Side-chain replacements in an antibody Fv directed at an Acinetobacter bacteriophage protein

A surface that mixes exposed hydrophobic side chains with charges of both signs poses a double problem: a binder must cover the nonpolar groups without stranding the charged ones away from water or a partner. The site considered here, formed by strands and adjoining loops of a bacteriophage protein from the Acinetobacter calcoaceticus/baumannii complex, is such a surface. All structures and outcomes below are computed predictions, and none comes from an assay.

Target sequence: MLVFGYIETLDVIDSNGDKSQLEKCRIDSNEAVYTQGDLEGIHIGNMLIRTYSDGFTERFKIIGISGPTLIPGVKKIEVVEV

Starting Fv: VH: EVQLVESGAEVKKPGSSVKVSCKASGDNFSRRLTSWVRQAPGQGLEWMGGIIPYLGTPNYAQKFQGRVTITADESTSTAYMELSSLRSEDTAVYYCARKERQRTGGSGYSNAMIVWGQGTTVTVSS VL: QSALTQPASVSGSLGQSVTISCTGSSSNIGAYGAVSWYQQHPGKAPNLMIYDLYRLSGVSNRFSGSKSGNTASLTISGLQAEDEADYYCSSLASLETHVFGGGTKLTVL

Numbering is sequential along each chain and follows no antibody scheme. Binder residues carry the prefix VH or VL, and residues without one belong to the target.

In the starting model, VH CDR2 lies against target I63 and V80, while VH R32, VH K99 and VH R101 pair with glutamates. VL Y51 and VL Y54 rest on F56, and VL CDR3 meets M47, R59 and K61. Each round is built on and compared with the current lead, initially this design.

Round 1 replaces L with S at VL position 95, and predicted recognition of the target continues about unaltered. The leucine rests on M47, whereas the serine only grazes K61 and V82, suggesting that this hydrophobic contact contributes little here. The leucine is retained.

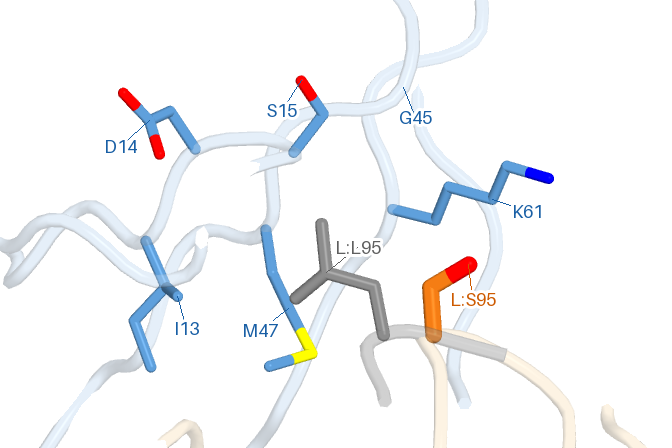
L to S at VL position 95, with the old side chain gray, the new one orange and target residues, including I13, M47 and K61, blue. In every panel, a dashed line is a polar contact in that particular model; the text follows the consensus of the predictions, so the two can differ.

Bearing G to R at VH position 108, the round 2 design is predicted to bind far more strongly. The CDR3 glycine scarcely reaches Y52, but the arginine lies against Y52 and F56 and forms a salt bridge with D54. A long side chain ending in a flat cation plausibly suits aromatic rings beside an acid. The pose also shifts, bringing VH N111 onto E81 and V82 and parting VH R32 from E81, so the gain may not be wholly local. This becomes the current lead.

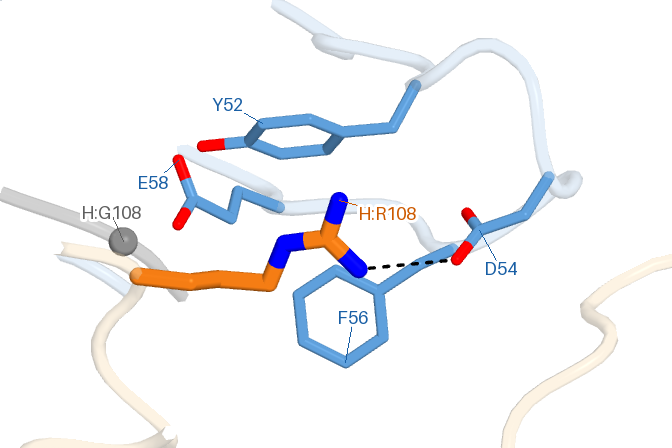
G to R at VH position 108, with target Y52, D54, F56 and E58.

Round 3 models R to L at VH position 31 together with Y to W at VH position 54, and the pair appears to impair predicted binding severely. The leucine touches V80 but cannot supply the arginine's hydrogen bond to the V79 backbone. The tryptophan sits on I63, as the tyrosine does. The lost bond or the bulkier ring could be responsible, and their effects cannot be separated. Neither is kept.

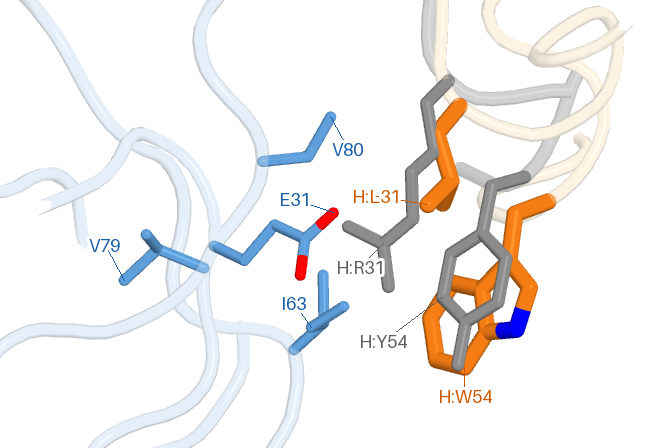
R to L at VH position 31 and Y to W at VH position 54, with target E31, I63, V79 and V80.

According to the structural model, L to Y at VH position 55 with Y to V at VL position 51 greatly decreases binding in round 4. VH Y55 keeps the leucine's contact with K61 and adds G45, while the short valine in the VL framework gives up the tyrosine's contact with F56. The pose moves, and VH R31 loses its bond to the V79 backbone. Uncovering F56 is a plausible cause, although neither replacement is tested alone. Both are discarded.

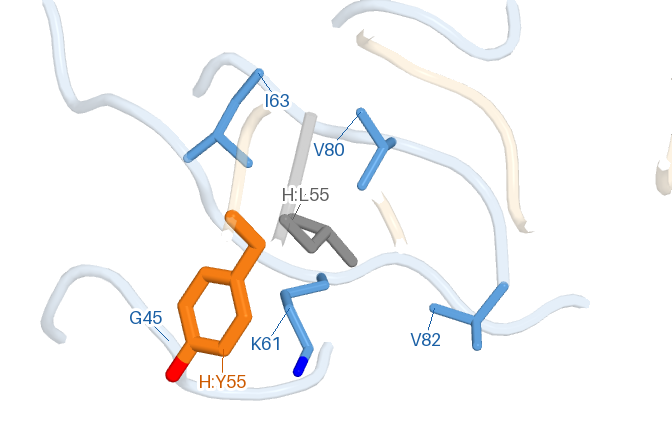
L to Y at VH position 55, with target G45, K61, I63, V80 and V82.

For round 5, the expectation is that R to V at VH position 108 weakens binding. Valine makes no lasting target contact, so the arginine's interactions with Y52, F56 and D54 disappear. The pose shifts and VH R32 regains E81, evidently without making up the loss. Hydrophobicity without reach or charge seems insufficient, and the arginine stays.

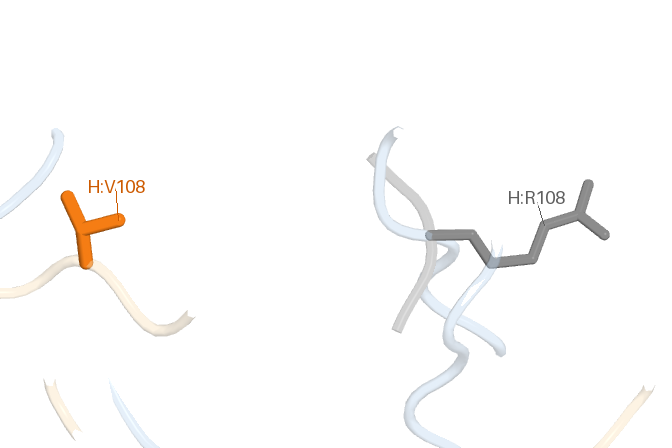
R to V at VH position 108, with the old binder laid onto the new pose and no target residue near enough to draw.

Should S to I be made at VH position 110, as in round 6, recognition is predicted to improve. The serine has no consistent partner, whereas the isoleucine settles against F56, probably burying more of the ring. Elsewhere VL Y54 gains contact with F56, VH R101 pairs with E81, and VH K99 bonds to the V82 backbone. The replacement is carried forward.

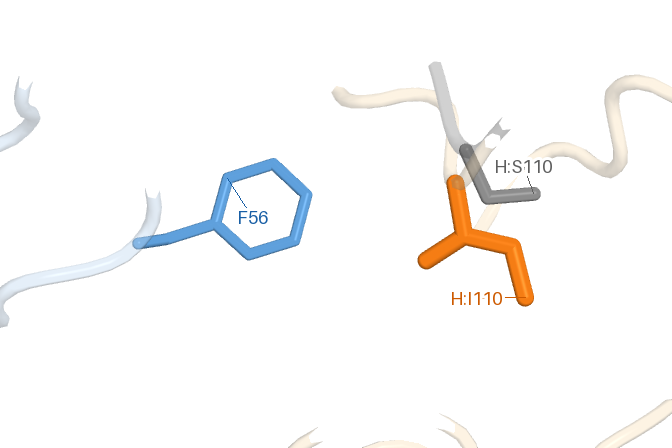
S to I at VH position 110, with target F56.

Bearing Y to F at VL position 51, the round 7 design binds with about the same modelled strength. Either ring lies against F56, which suggests that the hydroxyl is dispensable. The current lead keeps its tyrosine.

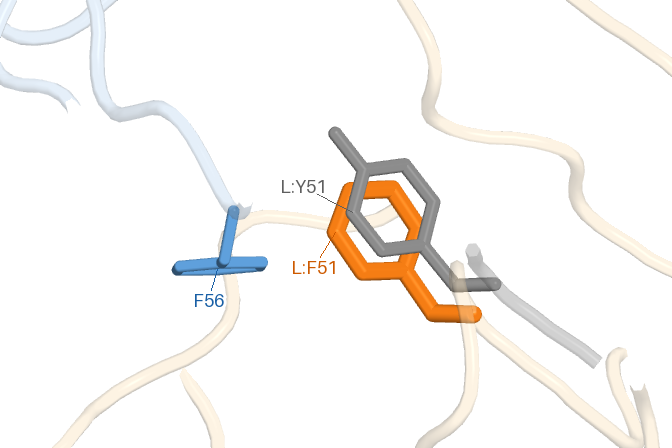
Y to F at VL position 51, with target F56.

Round 8 models Y to I at VH position 54 with H to Y at VL position 98, and together they enhance predicted binding. VH I54 keeps the tyrosine's contact with V80 but releases I63. VL Y98 hydrogen-bonds to R59, where the histidine has no stable contact, and the VL L95 backbone also bonds to R59. Better polar pairing or a more compact fit at V80 could explain the gain, but neither replacement can be credited alone. Both enter the current lead.

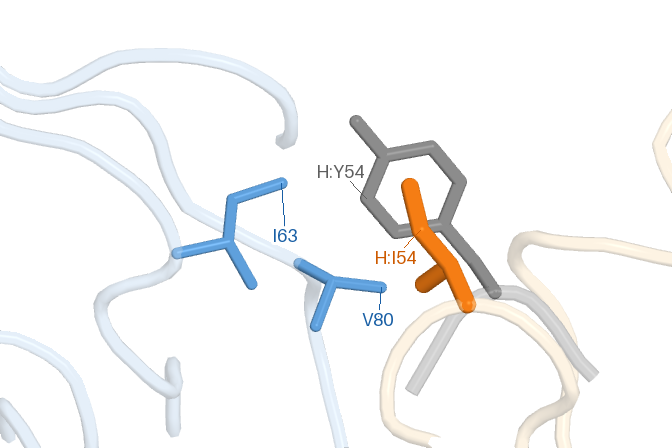
Y to I at VH position 54, with target I63 and V80.

According to the model, Y to F at VL position 54 leaves binding essentially unaffected in round 9. Contact with F56 persists, so the ring again seems to matter more than its hydroxyl. The replacement is not adopted.

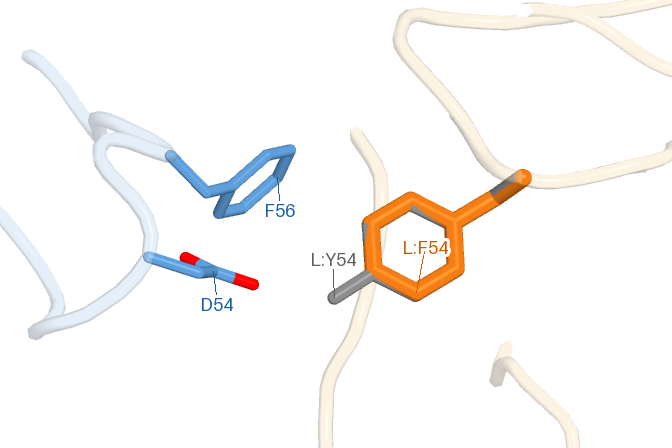
Y to F at VL position 54, with target D54 and F56.

In round 10, L to E at VL position 92 is expected to weaken binding. The glutamate preserves the leucine's contact with R59 and adds a salt bridge, but R59 loses its hydrogen bonds to VL Y98 and the VL L95 backbone. The ion pair may not repay those losses and the cost of desolvating a carboxylate. The leucine remains.

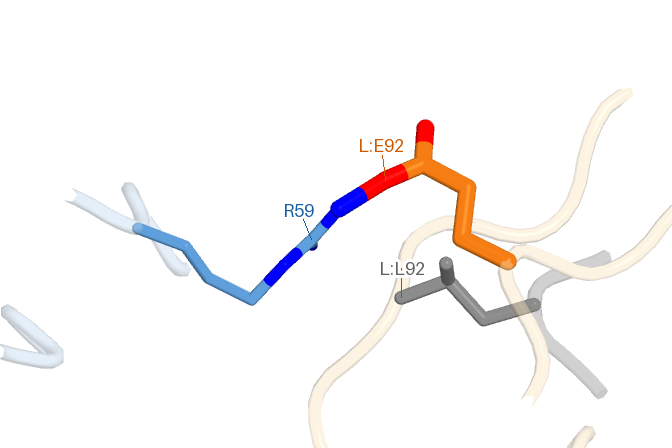
L to E at VL position 92, with target R59.

Should I to S be made at VH position 110, as in round 11, predicted recognition deteriorates. The isoleucine's contact with F56 vanishes and the serine finds no substitute. This mirrors round 6 and supports a role for nonpolar bulk beside the ring. The isoleucine is kept.

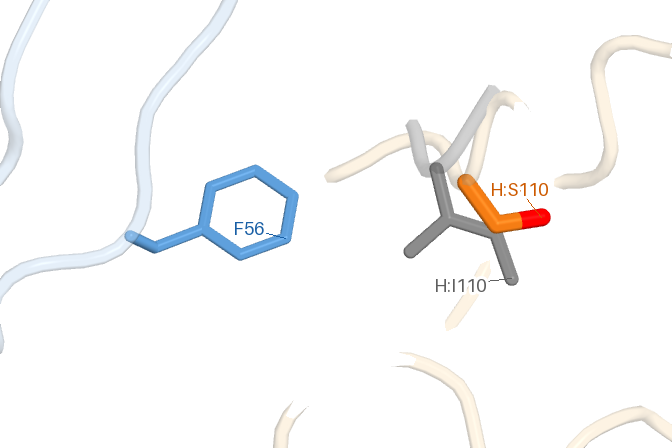
I to S at VH position 110, with target F56.

Bearing R to E at VH position 101, the round 12 design is computed to bind less strongly. The arginine lies along N30 and pairs with E81, whereas the glutamate sits near the like charge of E31. Contacts of VH I54 with V80 and VH I110 with F56 also lapse. Trading attraction for repulsion probably outweighs the new contacts of VH Y109 with S29 and N30, and the current lead stands.

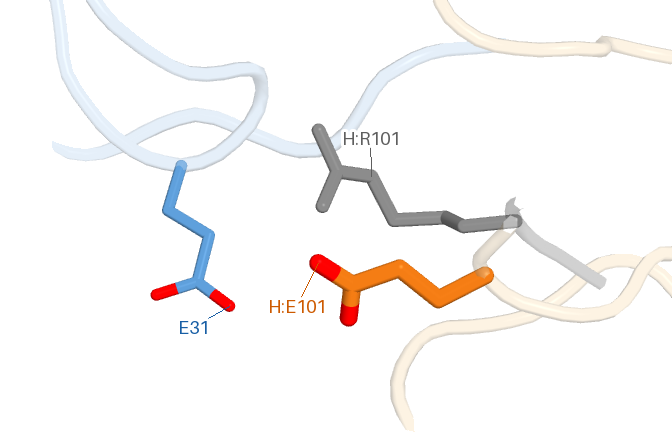
R to E at VH position 101, with target E31 and the old binder laid onto the new pose.

Round 13 models L to S at VH position 55, which appears to leave predicted binding much as it is. The leucine's contacts with K61 and V80 give way to a hydrogen bond with K61. VH I52 now meets V80 and VH I54 meets I63, which may compensate. The serine is not carried forward.

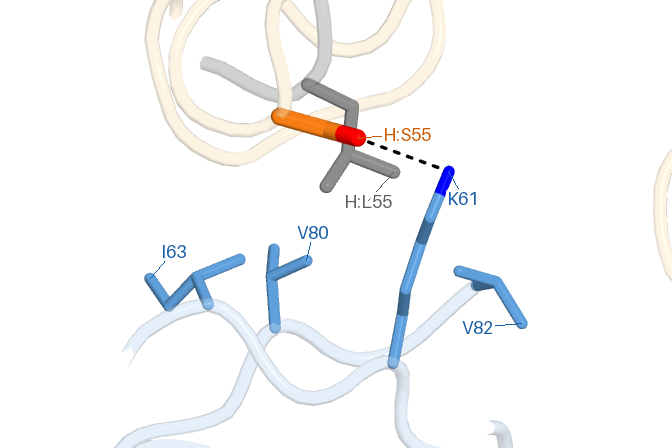
L to S at VH position 55, with target K61, I63, V80 and V82.

According to the model, D to Y at VL position 52 makes little difference to binding in round 14. The aspartate touches F56, while the tyrosine spreads over D54, G55 and F56 and bonds to the D54 backbone. The contacts do not explain why this broader coverage brings no gain. The aspartate stays.

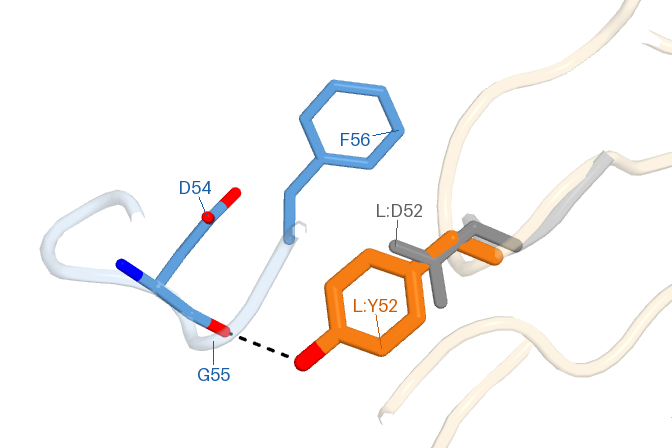
D to Y at VL position 52, with target D54, G55 and F56.

In round 15, L to D at VH position 55 is expected to leave binding about unchanged. The aspartate forms a salt bridge with K61 and relinquishes V80, which VH I52 takes up. As with serine, a polar interaction seems to trade evenly for a nonpolar one. The leucine is retained.

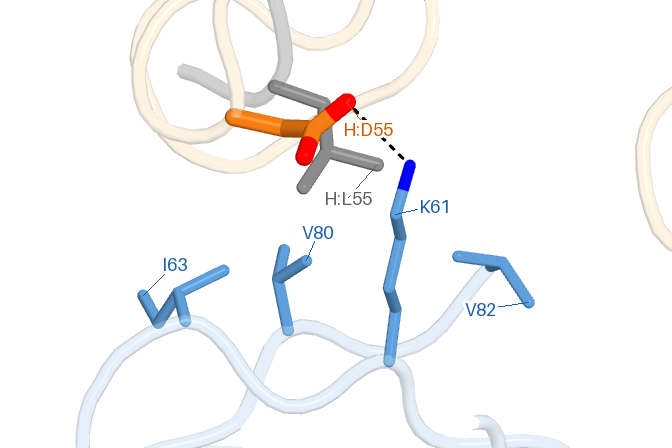
L to D at VH position 55, with target K61, I63, V80 and V82.

The best design overall is that of round 8, carrying Y to I at VH position 54, G to R at VH position 108, S to I at VH position 110 and H to Y at VL position 98. It is predicted to bind far better than the start, and its interface is modelled with confidence.

Final Fv: VH: EVQLVESGAEVKKPGSSVKVSCKASGDNFSRRLTSWVRQAPGQGLEWMGGIIPILGTPNYAQKFQGRVTITADESTSTAYMELSSLRSEDTAVYYCARKERQRTGGSRYINAMIVWGQGTTVTVSS VL: QSALTQPASVSGSLGQSVTISCTGSSSNIGAYGAVSWYQQHPGKAPNLMIYDLYRLSGVSNRFSGSKSGNTASLTISGLQAEDEADYYCSSLASLETYVFGGGTKLTVL

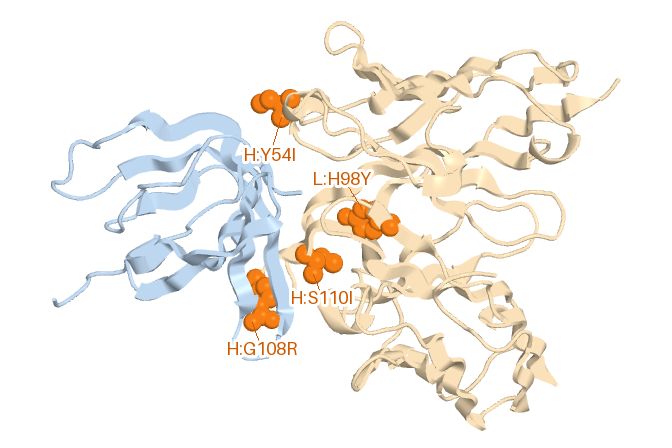
The whole final complex, with the target pale blue, the binder pale orange and side chains that differ from the start as orange spheres.

The predictions favor, above all, a binder that encloses target Y52, D54 and F56. This calls for arginine at VH 108, a nonpolar side chain such as isoleucine at VH 110, and probably rings at VL 51 and VL 54, where tyrosine and phenylalanine serve alike. They also favor a positive charge at VH 101, facing E31 and E81, and leucine over glutamate at VL 92, beside R59. Isoleucine at VH 54 and tyrosine at VL 98 are supported as a pair. By contrast, VH 55 tolerates serine or aspartate, VL 52 tolerates tyrosine, and VL 95 tolerates serine in the starting design.

The models disfavor short side chains at VH 108, serine at VH 110 and an acid at VH 101, along with the combinations of VH L31 with VH W54 and VH Y55 with VL V51. An added salt bridge or broader contact does not by itself improve predicted binding, and should be weighed against the interactions it displaces.